# Redesigning a nanobody against a DUF1918 domain-containing protein

Our target is a DUF1918 domain-containing protein from Pilimelia.

Target sequence: MAAAKVRTVVPAVELRPGDEVRTPSLRWEKVATATRAGRHVRVVTDGTGPDYPWLWVCGHRLTVRRRMTAVPPAVAA

Starting nanobody, numbered sequentially like the target: QVQLVESGGGLVQPGGSLRLSCAASGSISSIDAMGWYRQAPGKQRELVAHITNDGVTYYADSVKGRFTISRDNAKNTVYLQMNSLKPEDTAVYYCNERRLVGGVISLGPDAGNGSWGQGTQVTVSS

A model of the two together, with the target as the first chain:
Amino acid sequence: MAAAKVRTVVPAVELRPGDEVRTPSLRWEKVATATRAGRHVRVVTDGTGPDYPWLWVCGHRLTVRRRMTAVPPAVAA
Amino acid sequence: QVQLVESGGGLVQPGGSLRLSCAASGSISSIDAMGWYRQAPGKQRELVAHITNDGVTYYADSVKGRFTISRDNAKNTVYLQMNSLKPEDTAVYYCNERRLVGGVISLGPDAGNGSWGQGTQVTVSS
Repeated sequence: MAAAKVRTVVPAVELRPGDEVRTPSLRWEKVATATRAGRHVRVVTDGTGPDYPWLWVCGHRLTVRRRMTAVPPAVAA
Repeated sequence: QVQLVESGGGLVQPGGSLRLSCAASGSISSIDAMGWYRQAPGKQRELVAHITNDGVTYYADSVKGRFTISRDNAKNTVYLQMNSLKPEDTAVYYCNERRLVGGVISLGPDAGNGSWGQGTQVTVSS
């Protein structure tokens, strides 16, 4: 049994694939990719597809649900 | 209020090139990104390329390697260099500006938070 997902608040630049992010459309959307683009993060989710990504400011705080099983070596960093 | 004036469209043979220009005037300090969309007859308007105020670019997969978006800050003008044009590139091309709202820039063609130009026709004869 995987550990329950934990709700937390992170800046957009810290989004990870697999996070569920609370979007401005008031839906939970699962992050497929999150790519830094200058001052923004280009985020493709299961709600956007690849054509119309969210373009969040890197420091913008977002509510996410994230699985907190074993500590990934965040990483060895 | 922002006004956008497009130019540079026209008729060109396949394999040819065109350069579109979009000059912005008015309340230009409010602009956070500018870009180009296109709409072919019977199709939805689609994003082609955009550029943020800090110079970060994005391209649709269908135009990568052939189109280049650039910005001249002194002239408040954005350009779209279109090379290796194909008949599939035939469309009305619209310049658009976008503004950051609530920490996000929305790039969908139906988003109404920025100004649009009147469009310029690009026709690639086949």

Every structure and every effect on binding that we discuss comes from computation, with no experiment behind it.

## Step 1: Val104→Leu + Leu107→Gln

We begin by modeling Val104→Leu + Leu107→Gln, and the pair is predicted to impair binding. Both positions lie in the nanobody's CDR3, where Val104 rests against the target's Trp54 and Trp56, and Leu107 against its Leu55. The variant has no reliable placement on the target. A longer side chain may crowd the tryptophans, or a polar amide may be a poor partner for leucine. We keep the starting design as the running best.

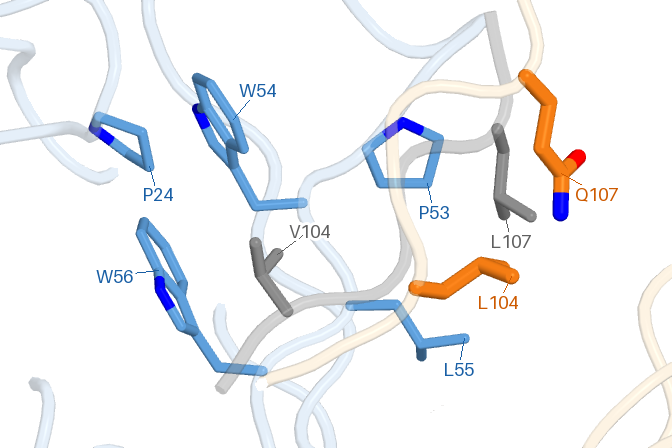
Val104→Leu + Leu107→Gln laid onto the earlier pose, with old side chains in gray, new ones in orange, and target residues, including Trp54, Leu55 and Trp56, in blue. Throughout, dashed lines are the polar contacts of just the one model drawn; a bond that most other predictions lack is treated as absent in the text.

## Step 2: Tyr58→Leu

Benchmarked against the running best, Tyr58→Leu ranks far higher for predicted binding, and we carry it forward. In CDR2, the tyrosine lay against the target's Arg42. Leucine keeps that contact and adds the target's Pro53.

Neighbors gain too. The nanobody's Leu47 and Thr57 form hydrogen bonds involving backbone with the target's Tyr52 and Arg42, respectively, and its Leu107 reaches that same tyrosine. Perhaps the smaller side chain lets these surfaces settle together in this design.

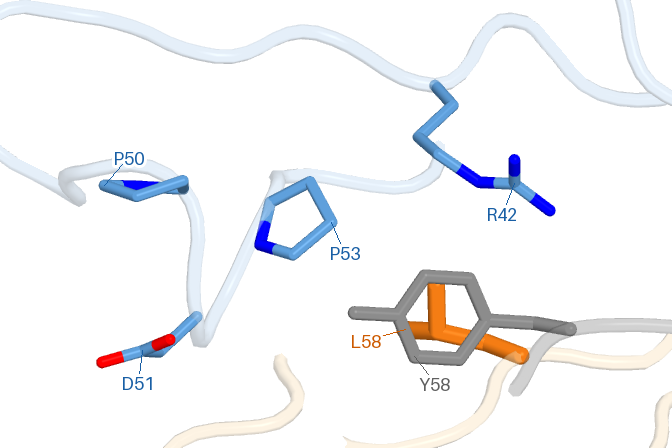
Tyr58→Leu beside the target's Arg42, Pro50, Asp51 and Pro53.

## Step 3: Thr57→Ile

Against the target, Thr57→Ile is predicted to perform far worse than the running best. This CDR2 threonine made a backbone hydrogen bond to the target's Arg42, and with isoleucine the model cannot settle on a complex. Isoleucine offers the same backbone groups, so the contacts don't explain the drop. We leave it behind.

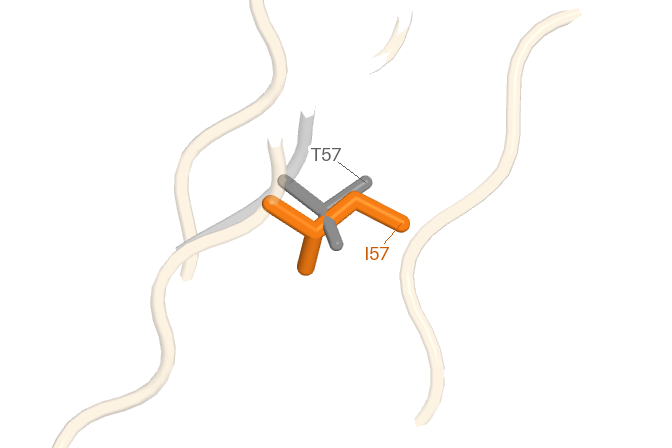
Thr57→Ile, with no target residue near enough to be drawn.

## Step 4: Ile105→Val + Leu107→Phe

Next we model Ile105→Val + Leu107→Phe, which appears to impair predicted binding severely. In CDR3, Ile105 touched the target's His40 and Leu55 and paired with the backbone of Leu55. Leu107 nestled among the target's Tyr52, Pro53 and Leu55. With one side chain shortened and the other enlarged, no dependable pose emerges. We cannot tell which change matters, and we keep neither.

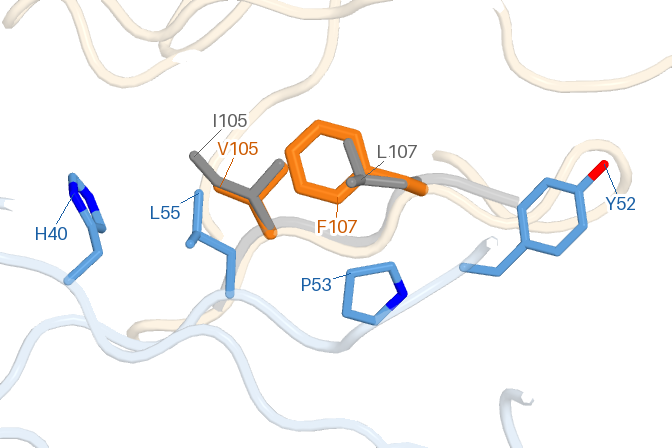
Ile105→Val + Leu107→Phe with the target's His40, Tyr52, Pro53 and Leu55.

## Step 5: Ser106→Gly

Set beside the running best, Ser106→Gly ranks about equally for predicted binding. Serine and glycine alike only graze the target's Trp54, so this CDR3 side chain seems to contribute little. The nanobody's Val104 picks up the target's Pro24, while its Ile105 loses the target's His40. The running best stands.

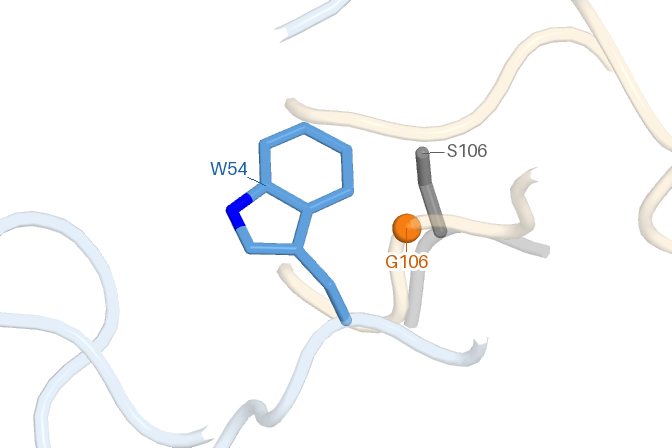
Ser106→Gly next to the target's Trp54.

## Step 6: Leu100→Phe + Gly103→Leu + Val104→Thr

The Leu100→Phe + Gly103→Leu + Val104→Thr variant is computed to perform far worse than the running best. In CDR3, Leu100 leaned on the target's Val57, Gly103 hydrogen-bonded to that valine backbone to backbone, and Val104 met the target's Trp54 and Trp56. Now the binding mode is uncertain. Added bulk could obstruct the backbone pairing, or a hydroxyl could be unwelcome between aromatic rings. We drop all three.

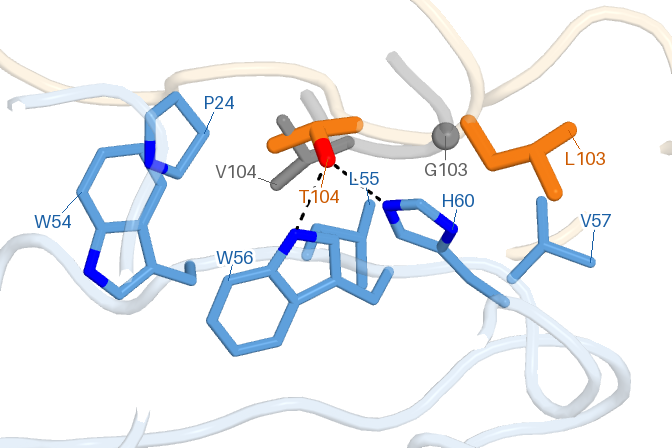
Gly103→Leu and Val104→Thr near the target's Trp54, Trp56, Val57 and His60.

## Step 7: Val104→Phe + Ile105→Glu

Here we model Val104→Phe + Ile105→Glu, and the prediction is much weaker binding. A large ring replaces the valine beside the target's Trp54 and Trp56, and a charge replaces the isoleucine beside its His40 and Leu55. No trustworthy complex results. Crowding and the cost of burying a carboxylate are both plausible causes, and the running best is unchanged.

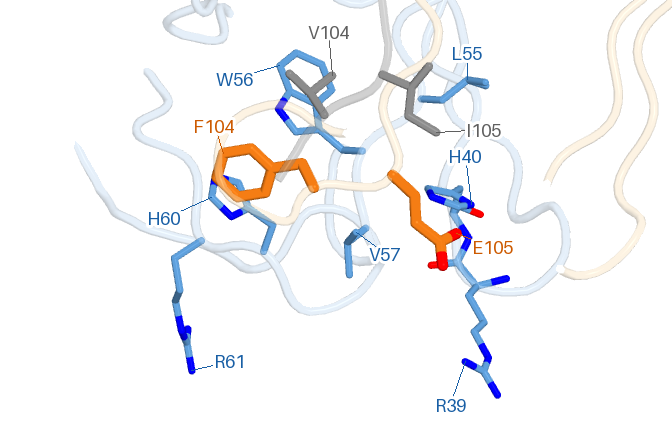
Val104→Phe + Ile105→Glu laid onto the earlier pose, near the target's His40, Leu55 and Trp56.

## Step 8: Thr57→Ile + Gly108→Leu

Compared with the running best, Thr57→Ile + Gly108→Leu ranks higher for predicted binding, and both mutations go forward. In CDR3, Gly108 only skimmed the target's Tyr52, whereas leucine lays a hydrophobic side chain against it. Ile57 just brushes the target's Arg42, without the threonine's backbone hydrogen bond. The nanobody's Val104 and Ser106 gain contact with the target's Pro24 and Trp54, respectively, and its Ile105 leaves the target's His40.

Remember that Thr57→Ile alone fared badly. That points toward Leu108 as the helpful change, although we haven't seen it by itself.

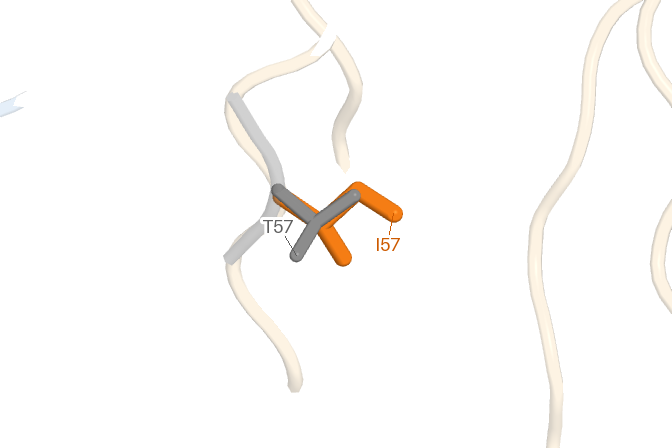
Thr57→Ile, with no target residue within drawing range.

## Step 9: Ile28→Val + Ile57→Thr + Leu58→Tyr

Against the target, Ile28→Val + Ile57→Thr + Leu58→Tyr is predicted to perform on par with the running best. Position 28, in CDR1, makes no lasting contact either way, and position 57 stays at the fringe of the target's Arg42. Tyr58 trades leucine's contact with the target's Pro53 for one with Arg42.

So leucine's earlier advantage seems to depend on its surroundings, which now include the nanobody's Leu108. We stay with Ile28, Ile57 and Leu58.

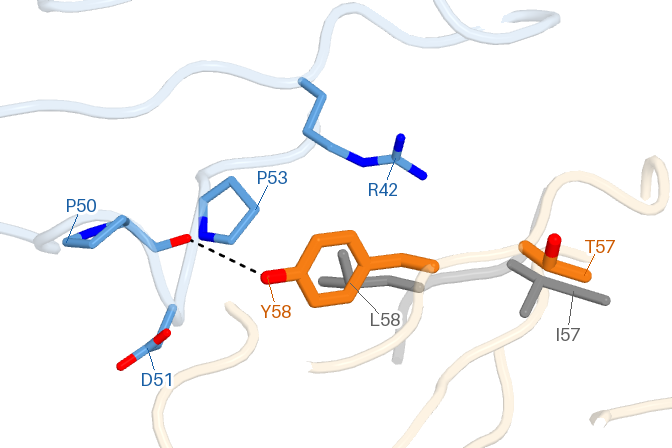
Ile57→Thr and Leu58→Tyr with the target's Arg42, Pro50, Asp51 and Pro53.

## Step 10: Asp54→Glu + Leu107→Val + Pro109→Asn

Modeling Asp54→Glu + Leu107→Val + Pro109→Asn, we see a steep fall in predicted binding. In CDR2, Asp54 lay against the target's Arg39 and hydrogen-bonded to its backbone. In CDR3, Leu107 and Pro109 both met the target's Tyr52, with Leu107 also reaching its Pro53 and Leu55. The variant cannot be placed with confidence. A shorter residue at 107 and a polar one at 109 may erode that hydrophobic patch, though the longer acid could also contribute. None is kept.

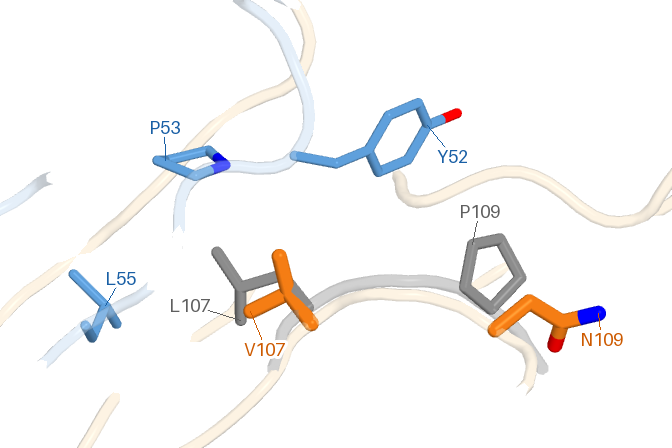
Leu107→Val and Pro109→Asn beside the target's Tyr52, Pro53 and Leu55.

## Step 11: Leu100→Gly + Leu107→Ile

Benchmarked against the running best, Leu100→Gly + Leu107→Ile ranks far lower for predicted binding. Glycine removes the side chain that covered the target's Val57. Isoleucine branches closer to the backbone than leucine, which may alter the fit against the target's Tyr52, Pro53 and Leu55. Either could explain why no convincing pose appears, and we retain both leucines.

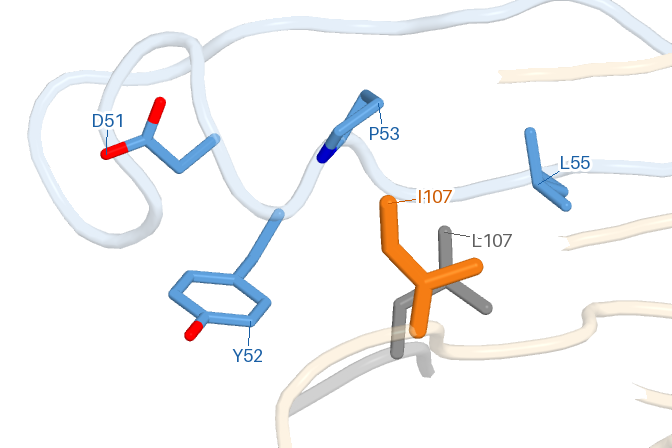
Leu107→Ile laid onto the earlier pose, with the target's Asp51, Tyr52, Pro53 and Leu55.

## Step 12: Val104→Phe

On its own, Val104→Phe is predicted to perform far worse than the running best. Valine fitted among the target's Pro24, Trp54 and Trp56, and phenylalanine leaves the docking unresolved. You might expect an aromatic ring to enjoy tryptophan neighbors, but this site seems too tight for it. This mutation alone could also account for step 7. Valine stays.

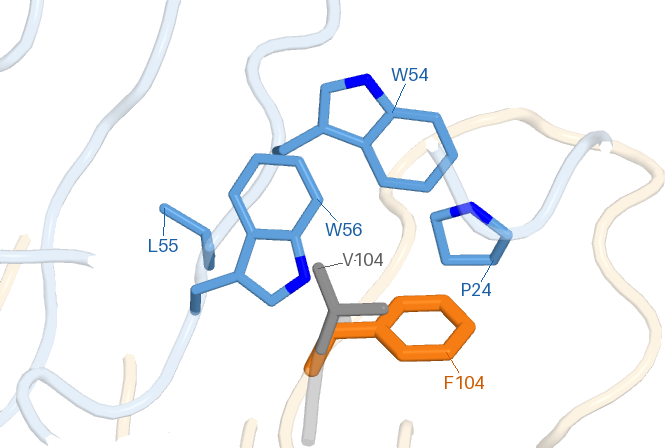
Val104→Phe among the target's Pro24, Trp54, Leu55 and Trp56.

## Step 13: Ser106→Gly

We model Ser106→Gly in the current background, and it appears to leave predicted binding essentially unaffected. Serine had come to rest against the target's Trp54, and glycine reduces that to a glancing touch. The nanobody's Thr52 gains the target's His40, while its Ile105 loses side-chain contact with the target's Leu55. Again the serine looks dispensable, but we keep the running best.

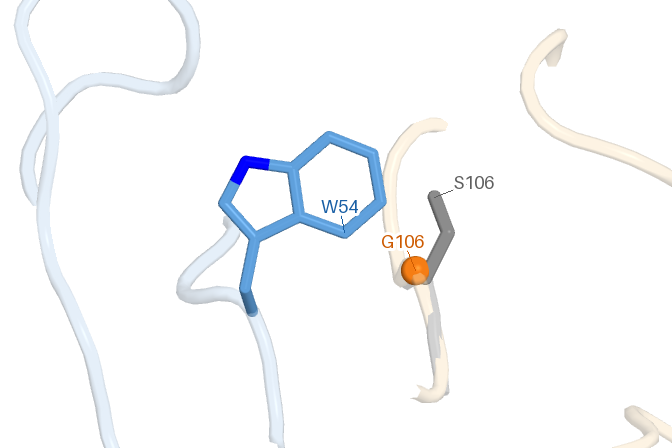
Ser106→Gly alongside the target's Trp54.

## Step 14: Asn53→Arg + Leu58→Pro + Gly103→Asn

Next to the running best, Asn53→Arg + Leu58→Pro + Gly103→Asn ranks far lower for predicted binding. Asn103 keeps the backbone bond to the target's Val57, and adds packing against Val57 and His60 and a hydrogen bond to the histidine. In CDR2, however, Arg53 loses asparagine's faint contact with the target's Arg39, and Pro58 gives up the target's Pro53 and hardly reaches its Arg42.

The nanobody's His50 also loses the target's Leu55, its Leu107 loses the target's Tyr52 and Pro53, and its Asp61 approaches the target's like-charged Asp51. Proline may distort the CDR2 strand, but we haven't isolated it. Local gains don't rescue the variant, and we discard it.

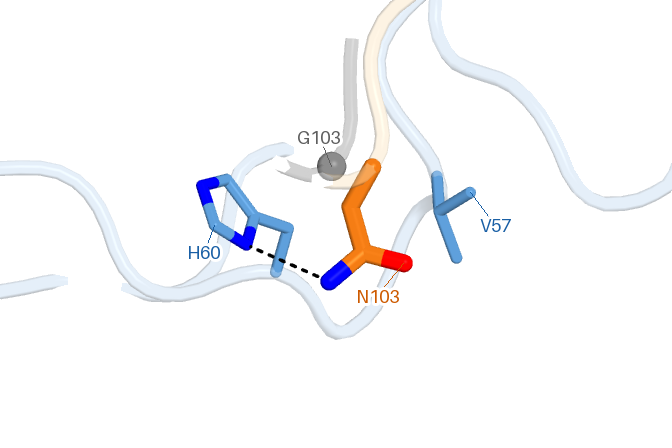
Gly103→Asn with the target's Val57 and His60.

## Step 15: Ala33→Ser + Ser106→Gly + Leu107→Phe

Against the target, Ala33→Ser + Ser106→Gly + Leu107→Phe is predicted to perform better than the running best, and we adopt all three. Position 33, in CDR1, has no steady contact before or after, and Gly106 only grazes the target's Trp54. Phe107 keeps the target's Leu55 but lets go of its Tyr52 and Pro53.

Around them the interface shifts. The nanobody's Val56, Leu58 and Leu108 gain the target's Leu55, Arg42 and Thr48, respectively. Its His50 and Ile105 no longer press against the target's Leu55, nor its Asp54 against the target's Arg39. Glycine alone was neutral, so the gain presumably involves Ser33, Phe107 or the combination. Phe107 is evidently acceptable here, which turns suspicion in step 4 toward Ile105→Val, though the background differs.

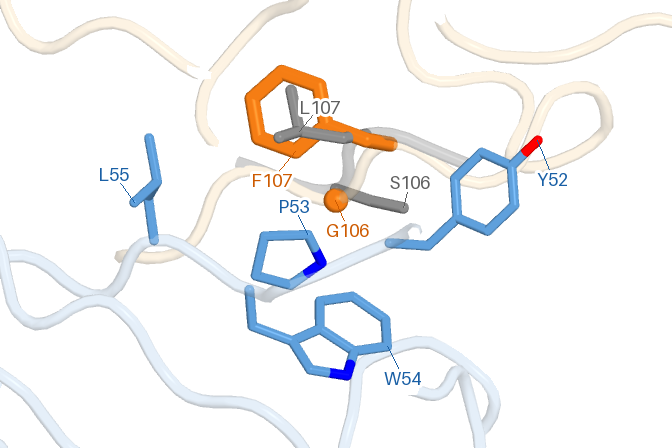
Ser106→Gly and Leu107→Phe beside the target's Tyr52, Pro53, Trp54 and Leu55.

## Step 16: Gly102→Arg + Gly103→Val

Now we model Gly102→Arg + Gly103→Val, and predicted binding drops sharply. These CDR3 glycines used their backbones to hydrogen-bond to the target's His60 and Val57, respectively. With both replaced, the model finds no secure arrangement. Glycine permits close approach and backbone angles that other residues resist, which may be what this stretch needs. We keep the glycines.

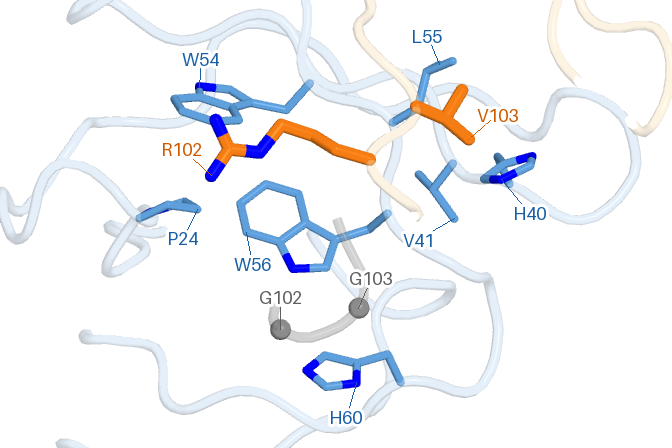
Gly102→Arg + Gly103→Val laid onto the earlier pose, near the target's Leu55, Trp56 and His60.

## Step 17: Val104→Phe + Ile105→Ala

Benchmarked against the running best, Val104→Phe + Ile105→Ala ranks far lower for predicted binding. Val104 sat among the target's Pro24, Trp54 and Trp56, and Ile105 paired with the backbone of its Leu55. The variant has no well-defined pose. Phe104 was already damaging alone, so we learn only that shrinking its neighbor doesn't compensate. Neither mutation is kept.

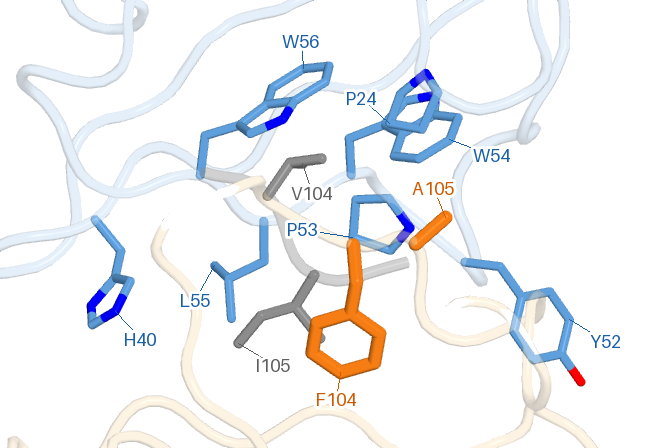
Val104→Phe + Ile105→Ala near the target's Pro24, His40, Trp54, Leu55 and Trp56.

## Step 18: Asp54→Gly

Against the target, Asp54→Gly is predicted to perform on par with the running best. The CDR2 aspartate hydrogen-bonded to the backbone of the target's Arg39, and glycine makes no persistent contact. That bond seems to add little, perhaps because water can satisfy the same groups. Asp54 remains.

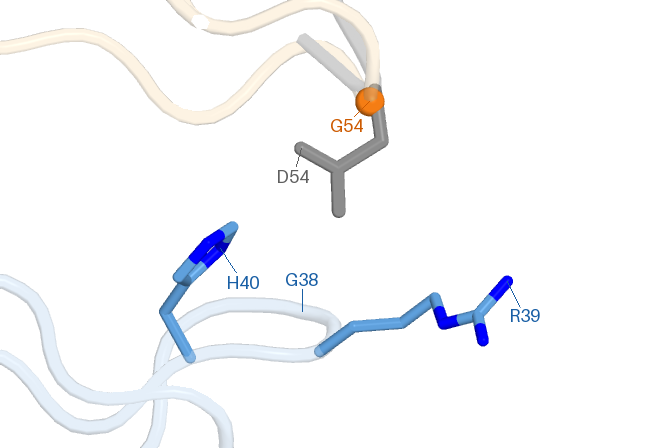
Asp54→Gly next to the target's Gly38, Arg39 and His40.

## What this target wants from a binder

The best design overall comes from step 15 and carries Ala33→Ser + Thr57→Ile + Tyr58→Leu + Ser106→Gly + Leu107→Phe + Gly108→Leu. Its predicted binding is far better than the starting nanobody's, and its interface is modeled with confidence.

Final sequence: QVQLVESGGGLVQPGGSLRLSCAASGSISSIDSMGWYRQAPGKQRELVAHITNDGVILYADSVKGRFTISRDNAKNTVYLQMNSLKPEDTAVYYCNERRLVGGVIGFLPDAGNGSWGQGTQVTVSS

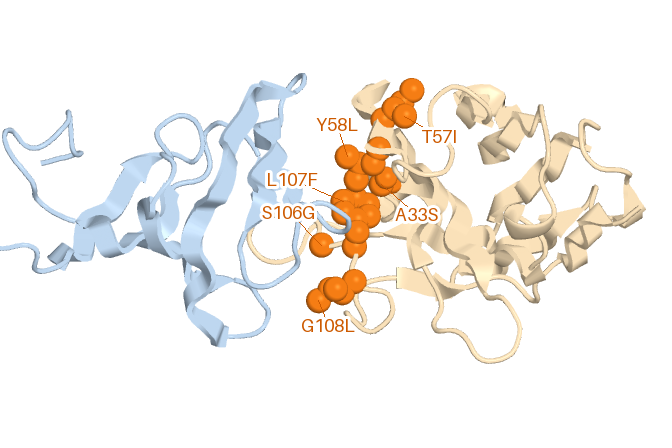
The final complex, with the target in pale blue, the nanobody in pale orange and the side chains that differ from the start as orange spheres.

The predictions favor a CDR3 that pairs with the target's strand at Leu55 and Val57, through the backbones of the nanobody's Ile105 and Gly103, while its Gly102 bonds to the target's His60. They favor a compact valine at 104, among the target's Pro24, Trp54 and Trp56. Hydrophobic side chains flank this core: Leu100 on the target's Val57, Phe107 or Leu107 on its Leu55, and Leu108 and Pro109 on its Tyr52, joined there by framework Leu47.

In CDR2, the favored design has Val56 against the target's Ala37 and Leu55, the backbone of Ile57 bonded to its Arg42, and Leu58 against its Arg42 and Pro53. Tyrosine can also serve at 58 in some backgrounds. The nanobody's Asp54 and Ser106 can each give way to glycine at little predicted cost.

The clearest thing to avoid is phenylalanine at 104. Replacing the nanobody's Leu100, Gly102, Gly103 or Ile105, or putting proline at 58, also looks risky, though we saw those changes only in combinations. And judge each mutation in context: Thr57→Ile is strongly disfavored alone, yet belongs to the design with the best predicted binding.